# Antibody Fv edits against a bacterial Fic protein

The target is the bacterial protein Fic (filamentation induced by cAMP).

Target sequence: MILDTVNTSTPEVTQEVTPEVRLLSVLASEMTRHQLKEALGLKDDEHFRKTYLLPALDAGLIEMTIPDKPCSSKQKYRLTGKGRQVMA

Starting Fv, with heavy (H:) and light (L:) chains each numbered sequentially: VH: QVHLVQSGAEVKKPGASVKVSCKASGYTFTVAVFHWVRQAPGQRLEWMGWIDEENGGTRYSQKFQDRVTITRDTSASTAYMELSSLRSEDTAVYYCALEYVGYDDDHGVIWGQGTMVTVSS VL: DIVMTQSPDSLAVSLGERATINCKSSQNLFDSKNNENYLAWYQQKPGQPPKLLFYWASTRASGVPDRFSGSGSGTDFTLTISSLQAEDVAVYYCHQEYTLPYTFGGGTKVEIK

Predicted structure:
């Protein structure tokens, strides 16, 4: 008879996830700013921008799909290679 | 209620450099870009380049690329344009413009008051 | 460089009448990737910086009165003021953001006749 043991150290590390990694976890393929904010459950635009979006961009974890037109109405964000490695 | 305030007028000699500042206040945007545009007396507007406020990426007009440097200080909400090797034909009003996307995805552009730069011997 | 050609250079219109400003680009401004015409209209009054009226050819900027309309596609664009008001006296510029360097038209000065 095999005794089951619970290893709480691995599955309980979710409290250490940074805001930018949490953003990666909700990013499906390509998403708009609004889709990302809503997926994170955030109401405050400045909090979303300063705490989630900008850190993820600055760390090179996500990129704009239209980098030459940052203000495009079609702008979306996607994982970079580095971002995919973080989530792997 | 976004406001852009530019540095004051400058008088320069040929061969010198000028650095114009543009301070933004009162903004809450999802994304923003500072553009620099100049207007010589009696001439059309001429785009010089832009800087992405968030990541510091730049794009330049090829005409100015060898002489212009656009930078920003995010802690001061300020963009800068430096034009070197000034000539008399660089005499113009220099504008900064903030292109932005607001909370509801509306697109806007707000302009600074302009900075007169006069290049004369 | 994309050349932006405006016509007329100046325009005198009676109060309450229609003013029509044309802009032609030397290249197609439609970007199929983003499904947008990268054409903007600006108003510049004496001693003031430009003010955005329209972007993407026909999308109205915030606070722009309903009497203004932007239309056109590809290489031919129009700004229309349906009923000219005294405060509409200005120089109007078209502007492309399709490719670097971004360029402006020569302007159209609108005056009260």
């Amino acid at each position: 008879m095999i005794l089951d043991t619970v290893n709480t150290s691995t599955p309980e590390v979710t409290q250490e996830v940074t805001p930018e990694v949490r953003l990666l976890s909700v990013l499906a393929s390509e998403m708009t700013r609004h889709q990302l904010k809503e997926a994170l459950g955030l109401k405050d635009d400045e909090h979303f921008r300063k705490t989630y979006l900008l850190p993820a961009l600055d760390a090179g974890l996500i990129e704009m799909t239209i980098p030459d037109k940052p203000c495009s109405s079609k702008q979306k964000y996607r994982l970079t290679g580095k971002g995919r490695q973080v989530m792997a | 209620q976004v406001h852009l305030v530019q540095s004051g007028a400058e008088v320069k000699k040929p061969g010198a450099s000028v650095k114009v500042s543009c301070k933004a206040s009162g903004y809450t945007f999802t994304v923003a870009v500072f553009h620099w545009v100049r207007q010589a007396p009696g001439q059309r507007l001429e785009w010089m380049g832009w800087i992405d406020e968030e990541n510091g990426g730049t794009r330049y007009s090829q005409k100015f690329q060898d002489r212009v440097t656009i930078t920003r200080d995010t802690s001061a909400s300020t963009a800068y344009m430096e034009l070197s090797s000034l000539r008399s034909e660089d005499t113009a009003v220099y504008y900064c413009a903030l292109e932005y996307v607001g909370y509801d995805d509306d697109h806007g552009v707000i302009w600074g008051q302009g900075t007169m730069v006069t290049v004369s011997s | 460089d994309i050349v932006m050609t405006q016509s007329p250079d100046s325009l005198a219109v009676s109060l309450g009448e229609r003013a029509t400003i044309n802009c032609k680009s030397s290249q197609n401004l439609f970007d199929s990737k983003n499904n947008e015409n990268y054409l903007a209209w600006y108003q510049q009054k004496p001693g003031q910086p430009p003010k955005l009226l329209f972007y993407w050819a026909s999308t109205r900027a915030s606070g722009v009165p309903d009497r203004f309309s932007g239309s056109g596609s590809g290489t031919d664009f129009t700004l229309t003021i349906s009923s000219l008001q005294a405060e509409d006296v200005a120089v109007y510029y078209c502007h492309q953001e399709y490719t670097l360097p971004y360029t402006f038209g020569g302007g159209t000065k609108v005056e009260i006749k």

All structures and binding effects here are inferred by computation, and none is measured.

## CDR-H3 and the contacts along the Asp68–Lys74 loop

The interface after H:E99V+H:V101I is predicted to be far less stable than that of the starting design, the initial baseline. In CDR-H3, H:Glu99 rests against the target's Cys71, and H:Val101 against Arg33 and Cys71. The mutant has no reliable bound structure, so neither the lost charge nor the added bulk can be singled out.

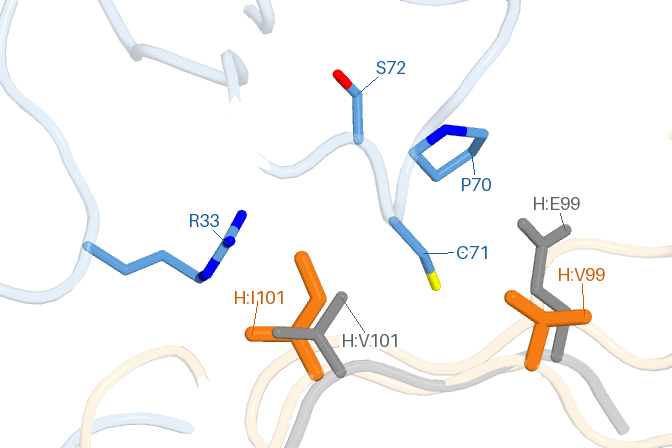
H:E99V and H:V101I near Arg33, Pro70, Cys71 and Ser72, with old side chains gray, new ones orange and target residues blue. Throughout, dashed lines are the polar contacts of just the one model drawn; the text counts only contacts that most of the models share.

By the model's reckoning, H:E99V+H:D105H gives a much weaker binder than the baseline. H:Asp105 originally just brushes the target's helical Arg33 and His34, where an acid seems a natural fit. Again no clear binding mode emerges. H:E99V is common to both mutants, which makes it a suspect, though it is never tested alone.

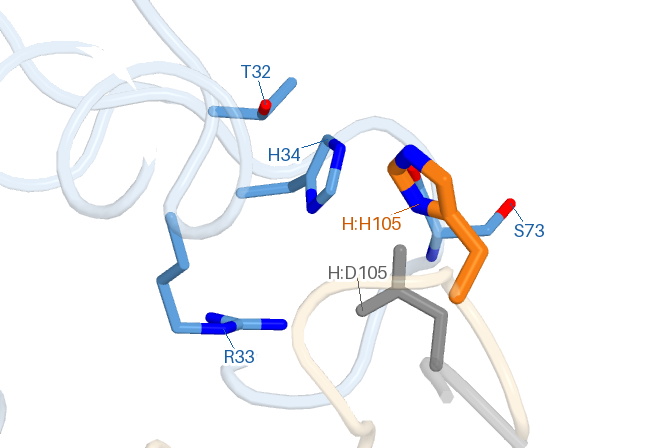
H:D105H near the target's Thr32, Arg33, His34 and Ser73.

H:R59K+L:Y102W weakens predicted binding. In the baseline, H:Arg59 of CDR-H2 forms a salt bridge with the target's Asp68, and L:Tyr102 of CDR-L3 hydrogen-bonds to Lys69. Lysine keeps the charge but lacks arginine's broad hydrogen-bonding tip, while tryptophan lacks the hydroxyl. Either could matter, and the mutant's placement is too uncertain to tell.

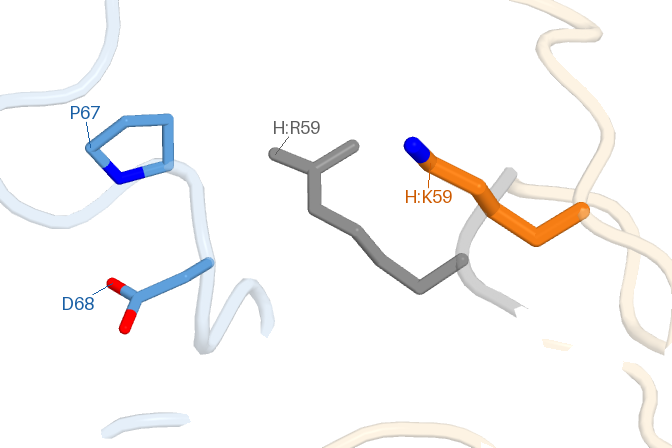
H:R59K beside the target's Pro67 and Asp68.

The modelled interface after H:Y100I+L:E36L is far less stable. H:Tyr100 only grazes the target's Cys71, while L:Glu36 of CDR-L1 hydrogen-bonds to Ser73. Leucine cannot make that bond, but without a dependable model of the complex, the loss cannot be assigned to either edit.

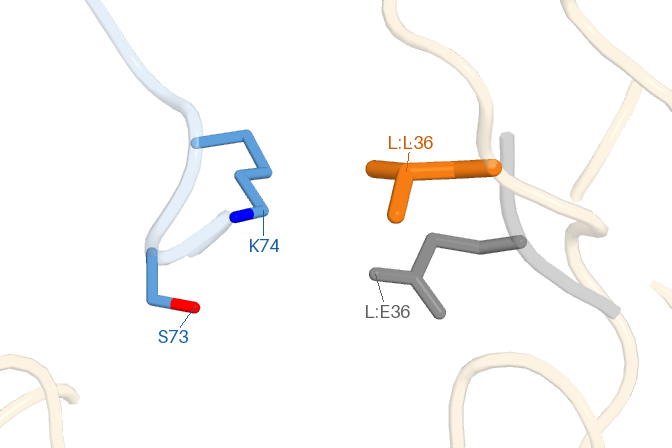
L:E36L beside the target's Ser73 and Lys74.

## CDR-H2 and CDR-L1

The H:W50E mutant is computed to bind about as well as the baseline, and is not kept. H:Trp50 lies against the target's Asp68 and Pro70, whereas glutamate finds no lasting partner. The H:Glu54–Arg49 and H:Arg59–Asp68 salt bridges disappear, as does the L:Glu36–Ser73 hydrogen bond. New hydrogen bonds may compensate, from H:Arg59 to the Asp68 backbone and through a backbone link between L:Asn34 and Lys74.

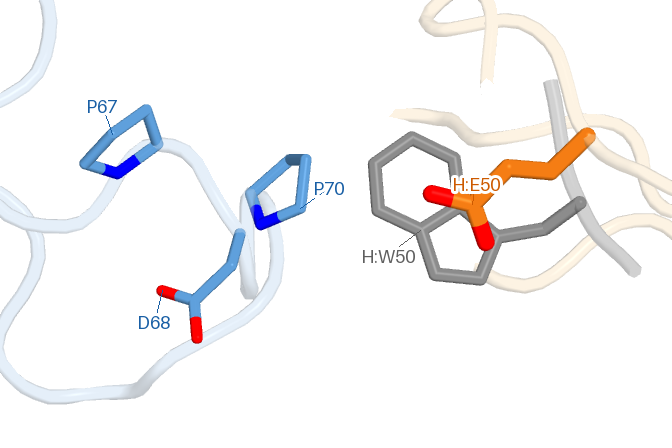
H:W50E near the target's Pro67, Asp68 and Pro70.

H:R59Y+H:D105N weakens binding in the prediction. Tyrosine cannot form a salt bridge with the target's Asp68, and asparagine removes the negative charge near Arg33 and His34. Weaker charge pairing is a plausible cause, but the mutant cannot be placed reliably.

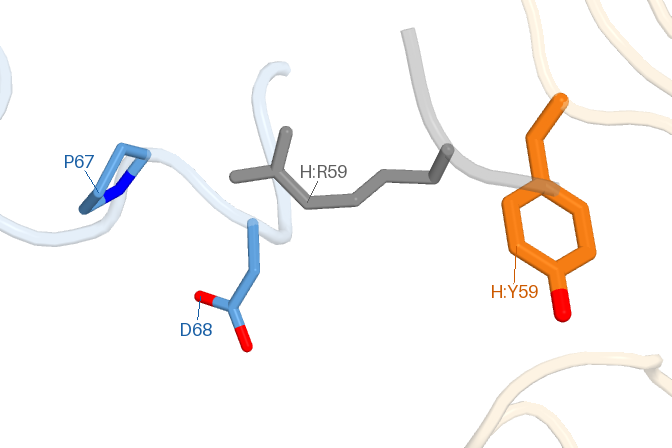
H:R59Y beside the target's Pro67 and Asp68.

The interface after L:E36Y alone is predicted to be far less stable, with no well-defined bound arrangement. The glutamate's hydrogen bond to Ser73 is probably not the whole explanation, since H:W50E loses it at no net cost. Taken with the leucine mutant, this suggests that a hydrophobic side chain is a poor substitute for an acid beside the target's Ser73 and Lys74.

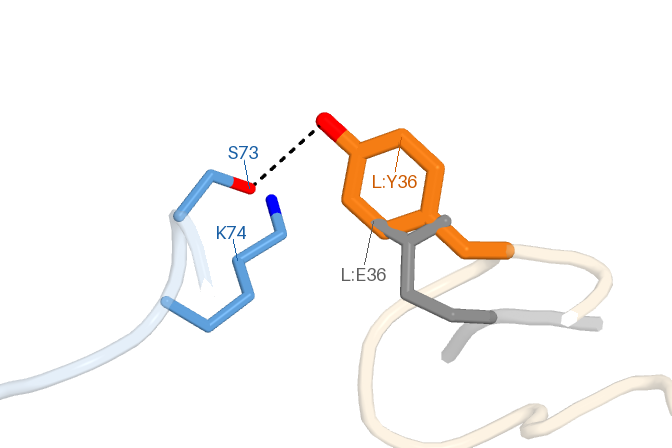
L:E36Y beside the target's Ser73 and Lys74.

By the model's reckoning, H:N55F binds about as well as the baseline, which stays in place. H:Asn55 hardly reaches the target's Met64, while phenylalanine settles against Leu54, Leu57 and Asp58. L:Glu36 trades its Ser73 hydrogen bond for packing and a salt bridge with Lys74, and L:Lys33 approaches the like-charged Arg78. That repulsion may offset the new hydrophobic contact.

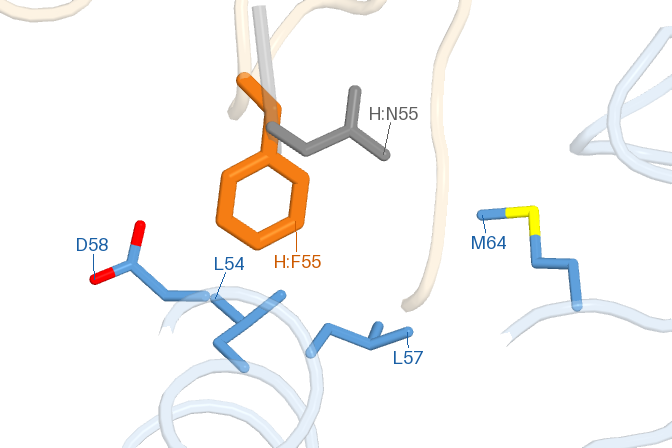
H:N55F among the target's Leu54, Leu57, Asp58 and Met64.

## CDR-H1 and CDR-L3

H:V31T+L:E97S greatly strengthens predicted binding, and the mutant becomes the baseline. H:Val31 in CDR-H1 touches the target's Arg33, Pro70 and Cys71. Threonine, similar in shape but more polar, keeps only Pro70 and Cys71. In CDR-L3, L:Ser97 gives up the glutamate's salt bridge with Lys69 but retains the backbone hydrogen bond.

L:Tyr98 gains its own backbone bond to Lys69, L:Lys33 comes to rest on Ile66, and L:Glu36 releases Ser73. The smaller serine may let the loop sit more closely around Lys69, although the two edits cannot be credited separately.

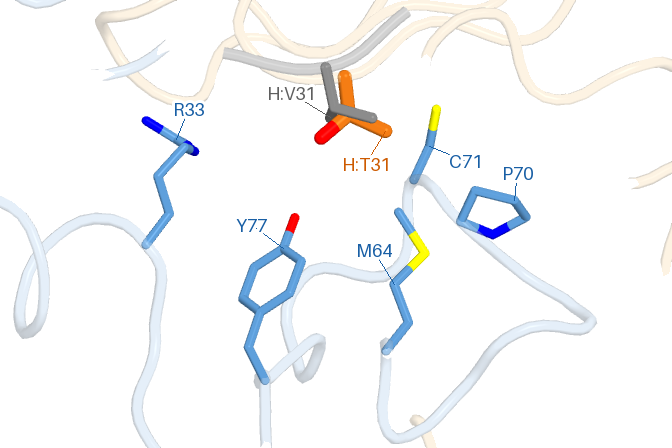
H:V31T near the target's Arg33, Met64, Pro70, Cys71 and Tyr77.

The modelled interface after H:F29W+L:Y98V is more stable, and both edits are carried forward. Before and after, H:29 has a backbone hydrogen bond to the target's Arg49, and L:98 has one to Lys69. The only new contact is a hydrogen bond from L:Lys33 to the Thr65 backbone. The side chains may act indirectly by shaping their loops, but the contacts do little to explain the gain.

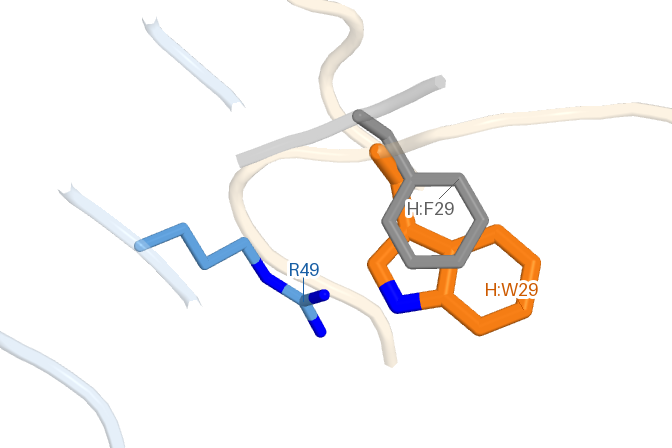
H:F29W near the target's Arg49.

The H:T28H+L:Y102W mutant is computed to be a weaker binder than the baseline. Histidine lies against the target's helical Glu46, which H:Thr28 only skims. L:Tyr102, by now in marginal contact with Asp68 and Lys69, becomes a tryptophan with no consistent partner.

An H:Thr31–Arg33 hydrogen bond and an L:Asp31–Lys69 salt bridge appear, but H:Asp52 leaves Pro70 and L:Ser97 loses its backbone bond to Lys69. Both mutants containing L:Y102W fare worse, hinting that the larger ring disturbs the hold on this target loop, though the edit is never isolated.

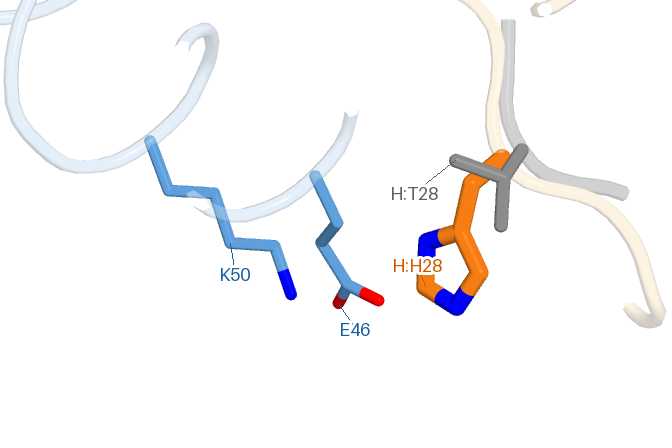
H:T28H near the target's Glu46 and Lys50.

## The light chain around Lys69 and Ser72

L:N34S leaves predicted binding essentially unchanged and is not adopted. In the current baseline, L:Asn34 of CDR-L1 hydrogen-bonds to the target's Ser72, and the serine hydroxyl does the same job. L:Trp56 gains contact with Ser73, while L:Lys33 loses its bond to the Thr65 backbone.

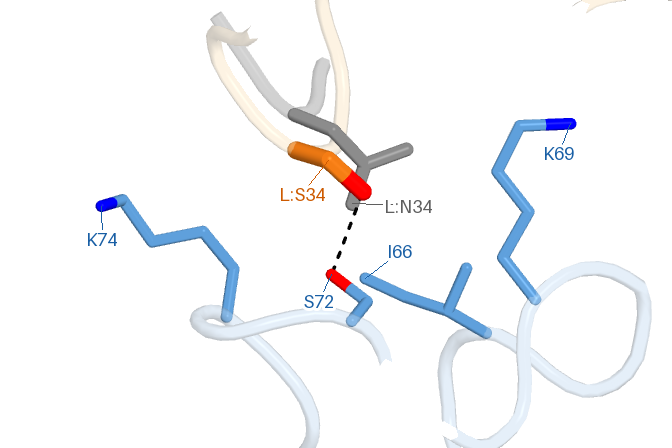
L:N34S among the target's Ile66, Lys69, Ser72 and Lys74.

The interface after L:V98H is predicted to be about as stable as before, so valine stays. Tyrosine, valine and histidine all support the backbone hydrogen bond to the target's Lys69, suggesting that this contact depends little on the side chain.

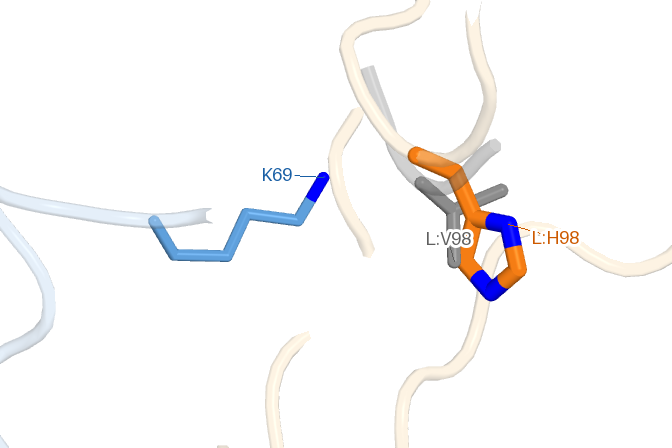
L:V98H beside the target's Lys69.

By the model's reckoning, L:N34L is about as good a binder as the baseline, and it too is set aside. Leucine exchanges the Ser72 hydrogen bond for packing against the target's Ile66, Lys69 and Lys74, and lysine's long hydrocarbon stem can suit such a partner. L:Lys33 meanwhile loses both Thr65 and Ile66, so the gains and losses may cancel.

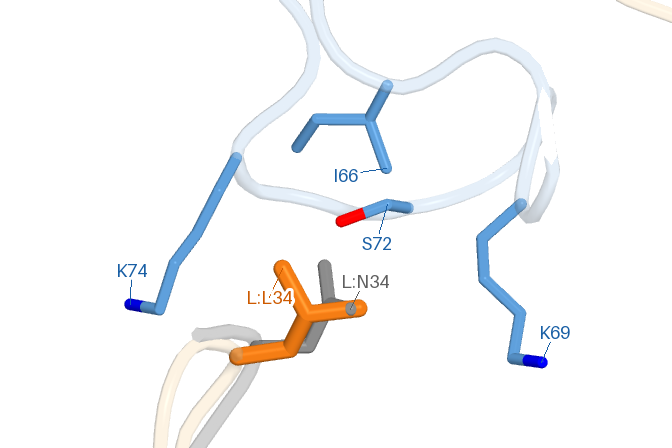
L:N34L among the target's Ile66, Lys69, Ser72 and Lys74.

## CDR-H2 and CDR-L2 along the target loop

H:D52N strengthens predicted binding and becomes the baseline. Aspartate and asparagine both rest on the target's Pro70, and the only contact change is the loss of the L:Lys33–Thr65 hydrogen bond, so the contacts do not account for the gain. A neutral amide may be cheaper to bury against proline, and may ease repulsion from the adjacent H:Glu53 and H:Glu54.

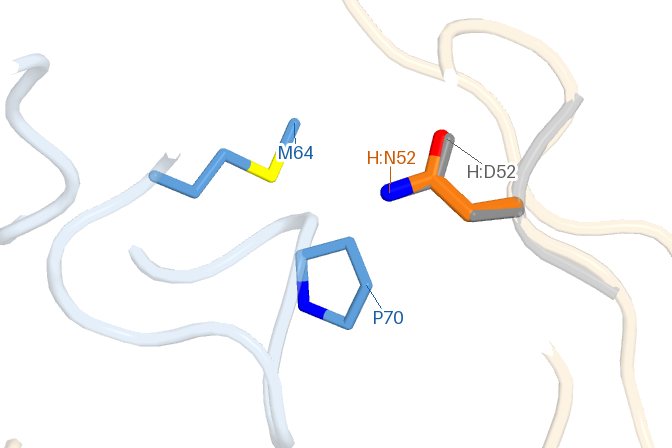
H:D52N near the target's Met64 and Pro70.

The modelled interface after H:R59I+L:W56F is less stable. Isoleucine forfeits the salt bridge to the target's Asp68, and in CDR-L2, phenylalanine loses the tryptophan's faint contact with Ser73. Neither new residue engages the target consistently. Every mutant that replaces H:Arg59 fares worse, which points to the arginine, although each also carries another edit.

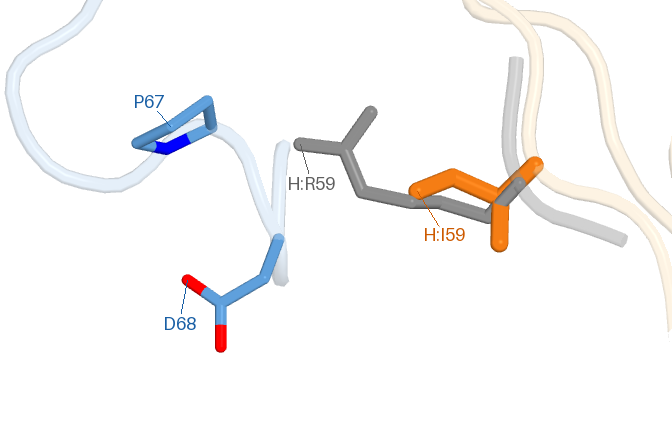
H:R59I beside the target's Pro67 and Asp68.

## What the predictions favor

The best design carries H:F29W+H:V31T+H:D52N+L:E97S+L:Y98V. It has a confidently modelled interface and is predicted to bind far better than the starting Fv.

Its sequence: VH: QVHLVQSGAEVKKPGASVKVSCKASGYTWTTAVFHWVRQAPGQRLEWMGWINEENGGTRYSQKFQDRVTITRDTSASTAYMELSSLRSEDTAVYYCALEYVGYDDDHGVIWGQGTMVTVSS VL: DIVMTQSPDSLAVSLGERATINCKSSQNLFDSKNNENYLAWYQQKPGQPPKLLFYWASTRASGVPDRFSGSGSGTDFTLTISSLQAEDVAVYYCHQSVTLPYTFGGGTKVEIK

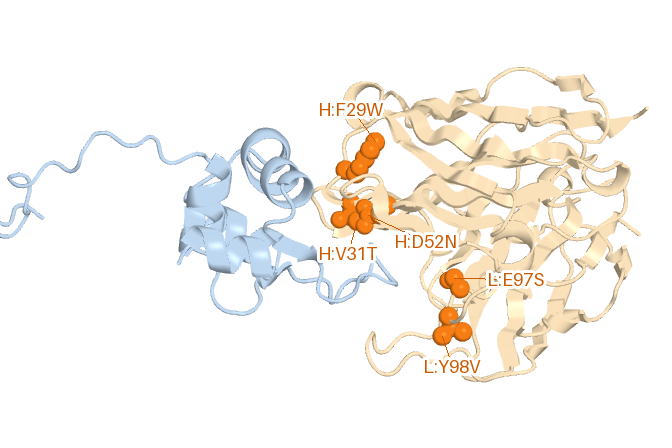
The whole final complex, with the target pale blue, the binder pale orange and side chains that differ from the start as orange spheres.

The predictions favor a binder that surrounds the target's Ile66–Ser72 loop. Pro70 and Cys71 are covered by H:Thr31, H:Val33, H:Trp50, H:Asn52, H:Glu99 and H:Val101, and a neutral amide is preferred to an acid at H:52. Lys69 is held by L:Tyr38 and by backbone hydrogen bonds at L:97 and L:98. A small serine serves at L:97, so a salt bridge there appears unnecessary. Asp68 seems best matched by arginine at H:59, while L:Lys33 covers Ile66.

On the target's helices, Arg49 pairs with the acidic H:Glu53 and H:Glu54, makes backbone bonds with H:Trp29 and H:Thr30, and shares H:Tyr103 with Asp45. H:Thr30 also rests on Arg33, and H:Asp105 hydrogen-bonds to His34.

L:34, L:98, H:50 and H:55 tolerate quite different side chains, but added hydrophobic contact at L:34 or H:55 brings no predicted gain. The clearest thing to avoid is tyrosine at L:36, where glutamate is favored even without a steady target contact. On the weaker evidence of paired edits, the predictions also disfavor leucine there, valine at H:99, tryptophan at L:102, and replacing H:Arg59 or H:Asp105.